# Side-chain replacements in a nanobody against a DUF2200 protein

The target was a DUF2200 domain-containing protein from Lactobacillales.

Target sequence: MKEEVDEIICWLTGYSQTELEYQLQKQVTFEQFFAEAPVPNPSRSLITGVVCGVRVEDIEDNLMKEIRYLDKMIDELAKGKKMEKILRS

Starting nanobody, numbered sequentially along the chain: QVQLVESGGGLVQAGDSLRLSCAASGRTSLIFRLGWFRQAPGKERERVASIEGLYGSTDYADSVKGRFTISRDNAKRTLYLQMNTLKPEDTAVYYCAAADITYRYYWGQGTQVTVSS

In silico complex, binder last:
Amino acid sequence: MKEEVDEIICWLTGYSQTELEYQLQKQVTFEQFFAEAPVPNPSRSLITGVVCGVRVEDIEDNLMKEIRYLDKMIDELAKGKKMEKILRS
Amino acid sequence: QVQLVESGGGLVQAGDSLRLSCAASGRTSLIFRLGWFRQAPGKERERVASIEGLYGSTDYADSVKGRFTISRDNAKRTLYLQMNTLKPEDTAVYYCAAADITYRYYWGQGTQVTVSS
Repeated sequence: MKEEVDEIICWLTGYSQTELEYQLQKQVTFEQFFAEAPVPNPSRSLITGVVCGVRVEDIEDNLMKEIRYLDKMIDELAKGKKMEKILRS
Repeated sequence: QVQLVESGGGLVQAGDSLRLSCAASGRTSLIFRLGWFRQAPGKERERVASIEGLYGSTDYADSVKGRFTISRDNAKRTLYLQMNTLKPEDTAVYYCAAADITYRYYWGQGTQVTVSS
């Protein structure tokens, strides 16, 4: 669901919906997208488990880790996990 | 905003090889994943192969593993699907697809691949 995906991204980064759309229009790089995130959610460190063949909590590269946090949350959404469980608190 | 144009489809015989190309233009930043999908008559569209835009990890449907290879040329903004040892069941319209970081999908118009027995 588009709305749920945008909600996940906004939770992860602190972007508002309007800021997210603006970033997409700016054609920024992945590095810029995450570097300009206003409030990276500290609860994202609670995201663990395997996605794309790697264990998220073991990733050392910061950019890769942010991308795999998103991947893991989207995989959970696709598998029917409730938003309240996906958005860690 | 991303435009994708496939080419390279056609009619071939079982056992033949074919290479599909997908040219990308427009907004190509934040493209998270690129892939090839196919749809045979009367069936749902299925994923054939994908490649991550940043790290290059690939994934394949079981039915094509060992026969198909996805690759990309970033300088030419082109995605490829090398299809070897083609079978009649590979007959389908093949679509190039791109997903941006928000998982919005952009699709090409498709190219027909027909494999005769």

All structures and binding effects described here, however reasonable they look, were computed and not measured.

## 1. Ile101Val

The Ile101Val replacement in CDR3 was predicted to weaken binding. In the starting design, Ile101 lay against a hydrophobic cluster on the target, formed by Phe30, Phe33, Phe34 and Leu70. The valine design could not be placed reliably, so its contacts are unknown. Valine is one carbon shorter and may have left this greasy surface underfilled.

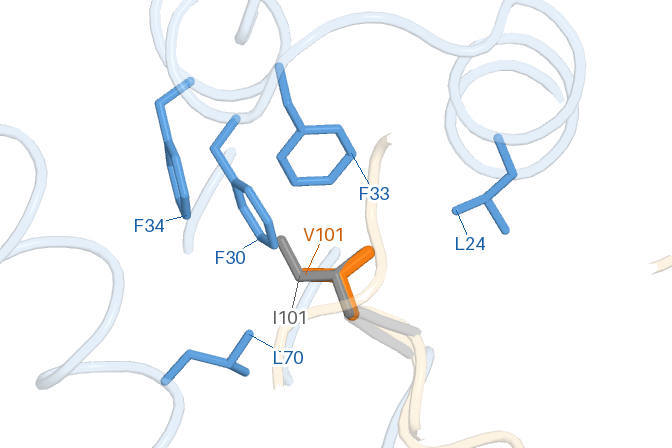
Ile101Val near the target's Phe30, Phe33, Phe34 and Leu70, with the old side chain gray, the new one orange and target residues blue. Dashes in these pictures mark polar contacts in a single prediction; the discussion ignores those that don't recur across predictions.

## 2. Leu30Asn

Predicted binding weakened sharply with Leu30Asn, in CDR1. The parent's leucine rested on the target's Phe30 and Phe33, and without it no dependable arrangement of the complex emerged. Asparagine is close to leucine in size, but burying its amide against aromatic rings would probably cost hydrogen bonds to water with little in return.

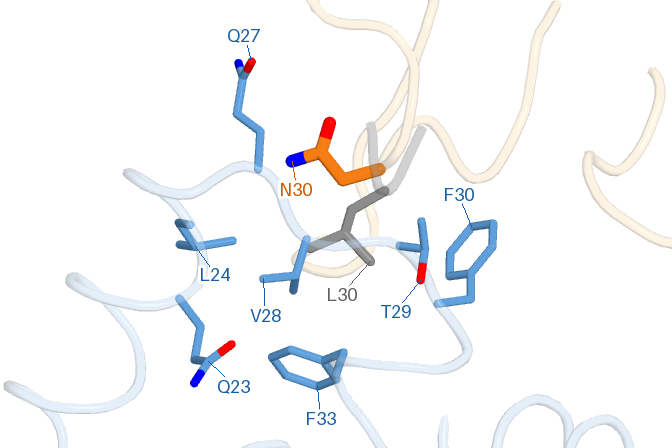
Leu30Asn with the target's Leu24, Phe30, Phe33 and their neighbors.

## 3. Arg104Pro

Arg104Pro, in CDR3, was predicted to weaken binding greatly. The arginine sat near the target's Lys2, a pairing of like charges, so its contacts do not explain the loss, and the proline design's position was uncertain. Proline restricts the backbone and has no amide hydrogen, so it may have distorted the loop carrying the binder's Ile101, Thr102 and Tyr103.

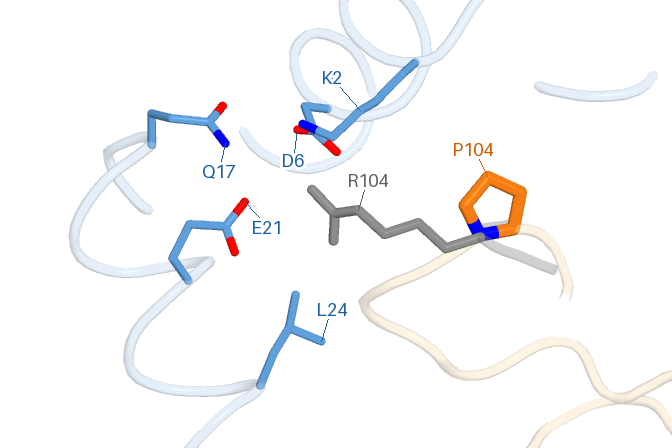
Arg104Pro, with the variant superimposed on the parent's pose, near target residues including Lys2 and Asp6.

## 4. Leu30Arg

With Leu30Arg, binding was predicted to be much weaker. Leucine's contacts with the target's Phe30 and Phe33 gave way to a model too uncertain to interpret. Arginine is long and charged, and this nonpolar spot likely offered neither room nor a partner for its guanidinium group.

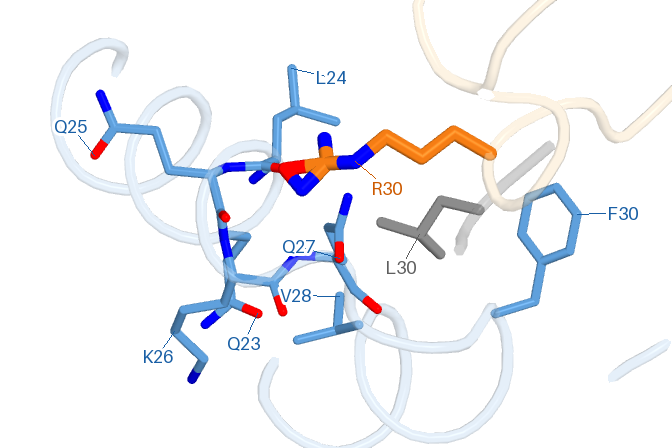
Leu30Arg beside the target's Gln23 to Val28 stretch and Phe30.

## 5. Phe32Tyr

Phe32Tyr, in CDR1, was predicted to strengthen binding, and this design became the parent. Phenylalanine had touched the target's Phe30 and Asp71 but had no polar group to offer the carboxylate. Tyrosine gave up the Phe30 contact, stayed against Asp71 and formed a hydrogen bond to it, which plausibly accounts for the gain.

Elsewhere, the binder's Leu30 reached the target's Leu24, while the binder's Tyr55 picked up the target's Ile67 and lost a hydrogen bond to Asp61.

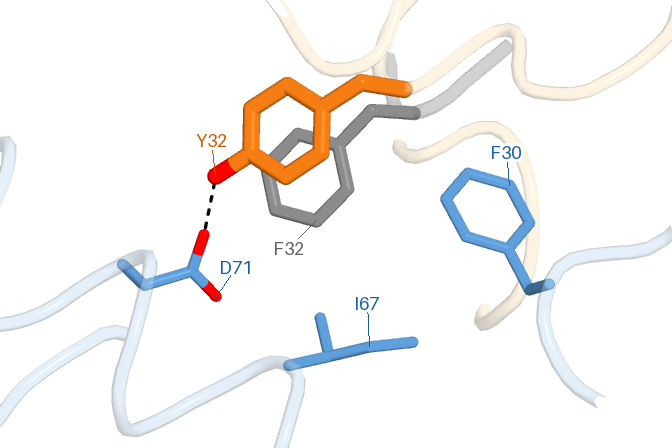
Phe32Tyr with the target's Phe30, Ile67 and Asp71.

## 6. Ile31Leu

Exchanging isomers in CDR1, Ile31Leu, was predicted to weaken binding. Both side chains only grazed the target's Phe30, so direct contact offers no explanation. The binder's Ser29 gained hydrogen bonds to the target backbone at Gln27 and Val28, and its Tyr32 met the target's Phe30. Its Tyr55, however, lost both the target's Ile67 and a hydrogen bond to the Met64 backbone. The altered branching may have shifted the loops, with a net cost.

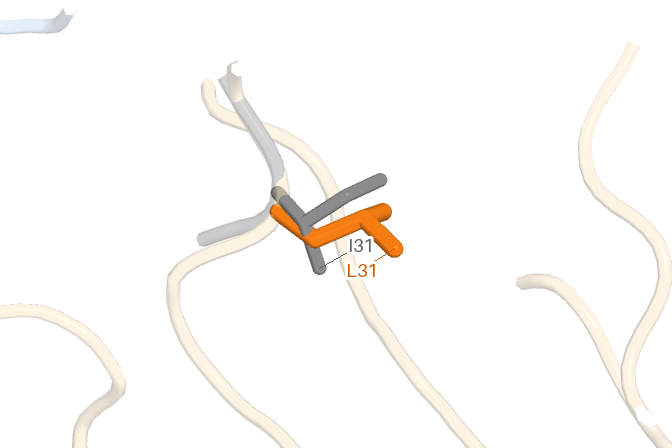
Ile31Leu, with no target residue near enough to be drawn.

## 7. Ser29His

Weaker binding was predicted for Ser29His, also in CDR1. Serine lay against the target's Gln27, and histidine kept that contact while adding a hydrogen bond to it. The contacts therefore leave the result unexplained. Possibly the ring was too bulky here, and a hydrogen bond that water could equally supply was poor compensation.

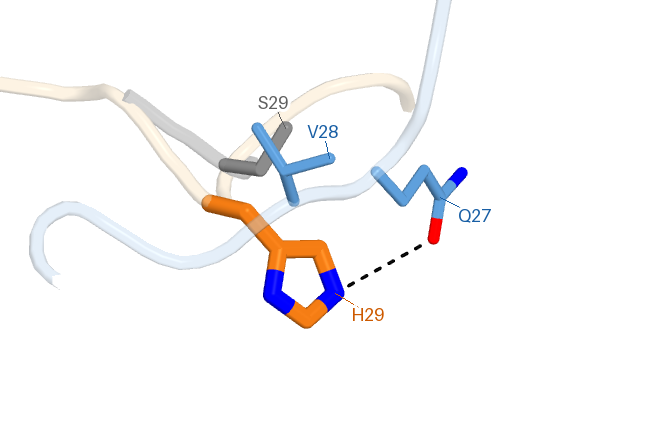
Ser29His next to the target's Gln27 and Val28.

## 8. Leu30Arg with Tyr32 present

Leu30Arg, now made in the Tyr32 parent, was predicted to weaken binding severely. Here the leucine was nestled among the target's Leu24, Val28, Phe30 and Phe33, and the arginine design again found no trustworthy placement. Changing position 32 had apparently made this hydrophobic patch no more hospitable to a charge.

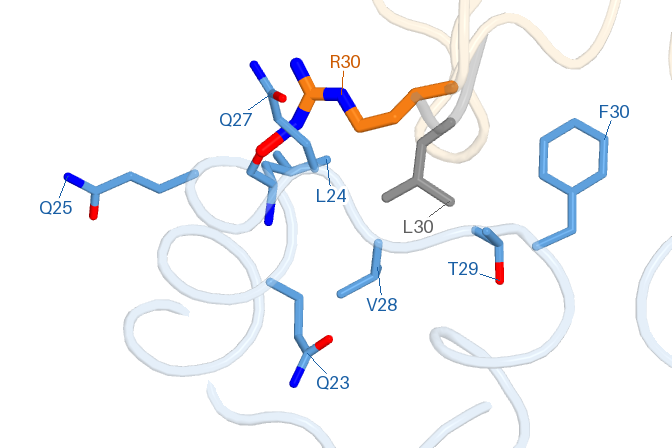
Leu30Arg in the Tyr32 parent, with target residues including Leu24, Val28 and Phe30.

## 9. Tyr55Met

In CDR2, Tyr55Met was predicted to weaken binding. Tyrosine had covered the target's Met64 and Ile67 and made a hydrogen bond to the Met64 backbone, whereas methionine kept only the side-chain contact with Met64. The binder's Leu54 moved onto the target's Ile67, and its Tyr103 gained a hydrogen bond to the target's Asp71, but these seem not to have made up for the broad ring and its hydroxyl.

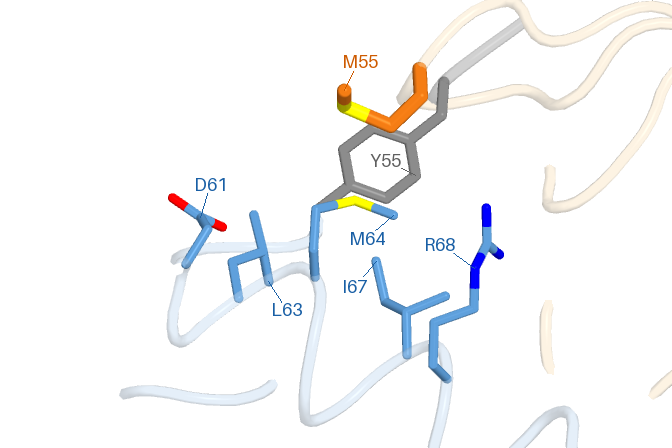
Tyr55Met with the target's Asp61, Leu63, Met64, Ile67 and Arg68.

## 10. Arg27Thr

Arg27Thr, in CDR1, left predicted binding essentially unchanged and was not kept. Arginine had touched the target's Leu24 and Gln27 and donated a hydrogen bond to the Leu24 backbone. Threonine lost Leu24 but stayed against Gln27 and hydrogen-bonded to it. One polar interaction apparently substituted for another, suggesting that neither length nor charge was essential here.

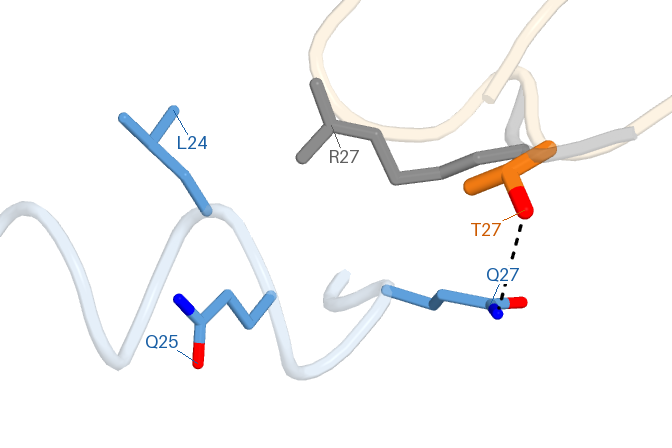
Arg27Thr near the target's Leu24, Gln25 and Gln27.

## 11. Glu52Ile

A large weakening of binding was predicted for Glu52Ile, in CDR2. The glutamate formed a salt bridge with the target's Arg68, while also lying close to the like charge of Asp71. The isoleucine design had no well-defined position on the target. Isoleucine would remove both attraction and repulsion and put a hydrocarbon among charges, so the salt bridge was probably worth more than the repulsion cost.

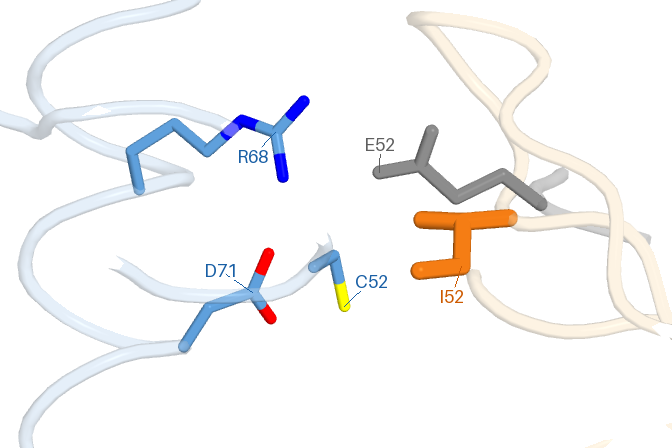
Glu52Ile with the target's Cys52, Arg68 and Asp71.

## 12. Ser29Thr

Ser29Thr made no appreciable difference to predicted binding, and serine stayed. Both residues simply rested against the target's Gln27. Taken with the histidine result, this suggests that the position has room for an extra methyl group but is less comfortable with a ring.

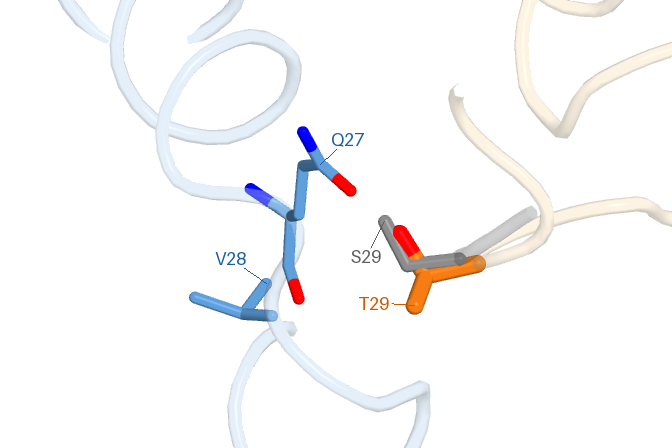
Ser29Thr beside the target's Gln27 and Val28.

## 13. Tyr103Leu

The CDR3 replacement Tyr103Leu was predicted to strengthen binding and was carried forward. In the parent, tyrosine contacted only the target's Ile74, without the hydrogen bond to Asp71 it had made in the starting design. Leucine kept Ile74 and added Val5, so a branched aliphatic side chain seems to have fitted these aliphatic neighbors better.

The binder's Tyr32 also reached the target's Ile74, and its Leu54 reached Ile67, while its Thr102 slipped off Leu24.

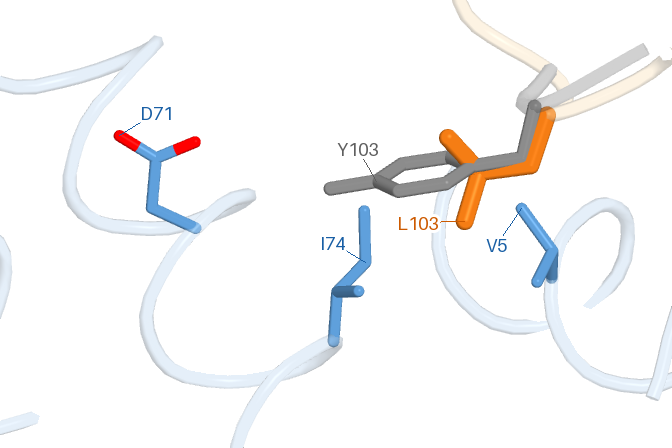
Tyr103Leu with the target's Val5, Asp71 and Ile74.

## 14. Leu30Gly

Binding was predicted to weaken drastically with Leu30Gly. The parent's leucine sat among the target's Leu24, Val28, Phe30 and Phe33, and the glycine design could not be located with any certainty. Glycine introduces neither charge nor bulk, so the likely costs were an empty hydrophobic site and a floppier CDR1.

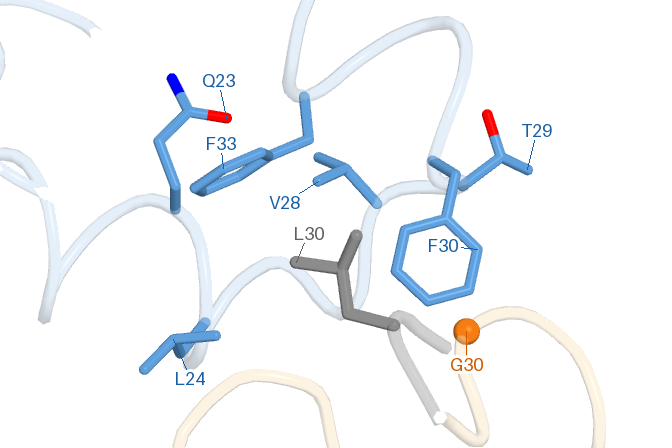
Leu30Gly facing target residues including Leu24, Val28, Phe30 and Phe33.

## 15. Leu30Phe

Leu30Phe was predicted to weaken binding substantially. The new ring retained leucine's contacts with the target's Leu24, Phe30 and Phe33, but exchanged Val28 for Thr29. The binder's Thr102 regained the target's Leu24, while its Tyr32 lost Ile74 and its Leu54 lost Ile67. These shifts only partly explain so large a drop, though a bigger, flatter side chain may have nudged the binder out of register. Hydrophobicity alone was apparently not enough.

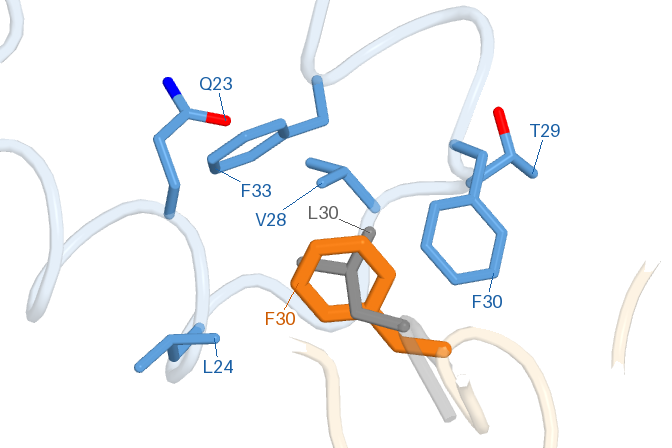
Leu30Phe among the target's Gln23, Leu24, Val28, Thr29, Phe30 and Phe33.

## 16. Tyr32Lys

Stronger binding was predicted for Tyr32Lys, and the replacement was kept. Tyrosine had hydrogen-bonded to the target's Asp71 and lain against both it and Ile74. Lysine lost Ile74 but formed a salt bridge with Asp71 and leaned on the target's Phe30. The binder's Leu54 lost its contact with the target's Ile67.

Phenylalanine, tyrosine and lysine thus offered the carboxylate a nonpolar ring, a neutral donor and a positive charge, and each step improved the prediction. The lysine may also have eased the repulsion between the binder's Glu52 and the target's Asp71.

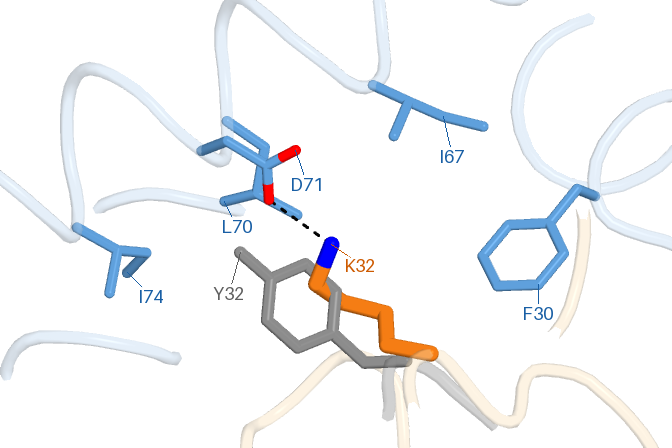
Tyr32Lys with the target's Phe30, Ile67, Leu70, Asp71 and Ile74.

## What the predictions favor at this site

The best design carried Phe32Lys, reached by way of tyrosine, and Tyr103Leu. It was predicted to bind far more strongly than the starting nanobody, with a confidently modelled interface.

Final sequence: QVQLVESGGGLVQAGDSLRLSCAASGRTSLIKRLGWFRQAPGKERERVASIEGLYGSTDYADSVKGRFTISRDNAKRTLYLQMNTLKPEDTAVYYCAAADITLRYYWGQGTQVTVSS

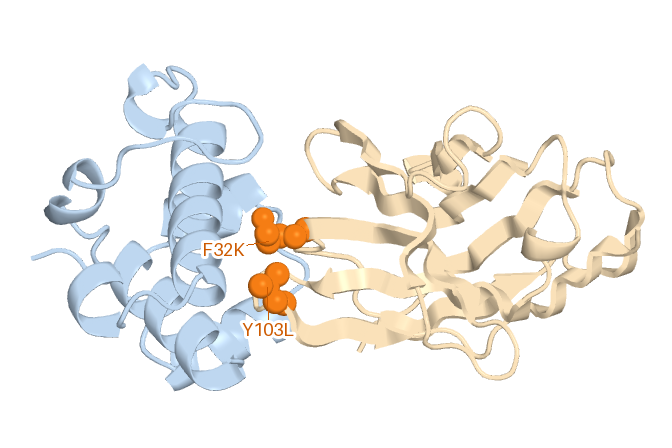
The whole final complex, with the target pale blue, the binder pale orange and the side chains that differ from the start as orange spheres.

The predictions favor closely fitted aliphatic side chains over the target's hydrophobic surface. Binder position 30 was especially demanding, with leucine against the target's Leu24, Val28, Phe30 and Phe33 preferred to every alternative tried. Position 101 favored isoleucine over valine against the target's Phe30, Phe33 and Leu70, and position 103 favored leucine over tyrosine against Val5 and Ile74. The binder's Leu54 and Thr102 added packing but were never varied.

Beside this surface, the predictions favor complementary charges: lysine at binder position 32 for the target's Asp71, and glutamate at 52 for Arg68. The binder's Arg104 also paired with the target's Asp6 in the final model, though its only replacement was proline, which cannot separate charge from backbone effects. At binder position 55, tyrosine supplied both a ring for the target's Met64 and Ile67 and a hydrogen bond to the Met64 backbone.

Binder positions 27 and 29 were more forgiving, each tolerating threonine. The predictions argue against polar, charged, absent or aromatic side chains at 30, a shorter one at 101, a hydrophobic one at 52, methionine at 55, histidine at 29 and proline at 104. They also favor leaving the binder's Ile31 alone, since even a residue that hardly meets the target may help position those that do.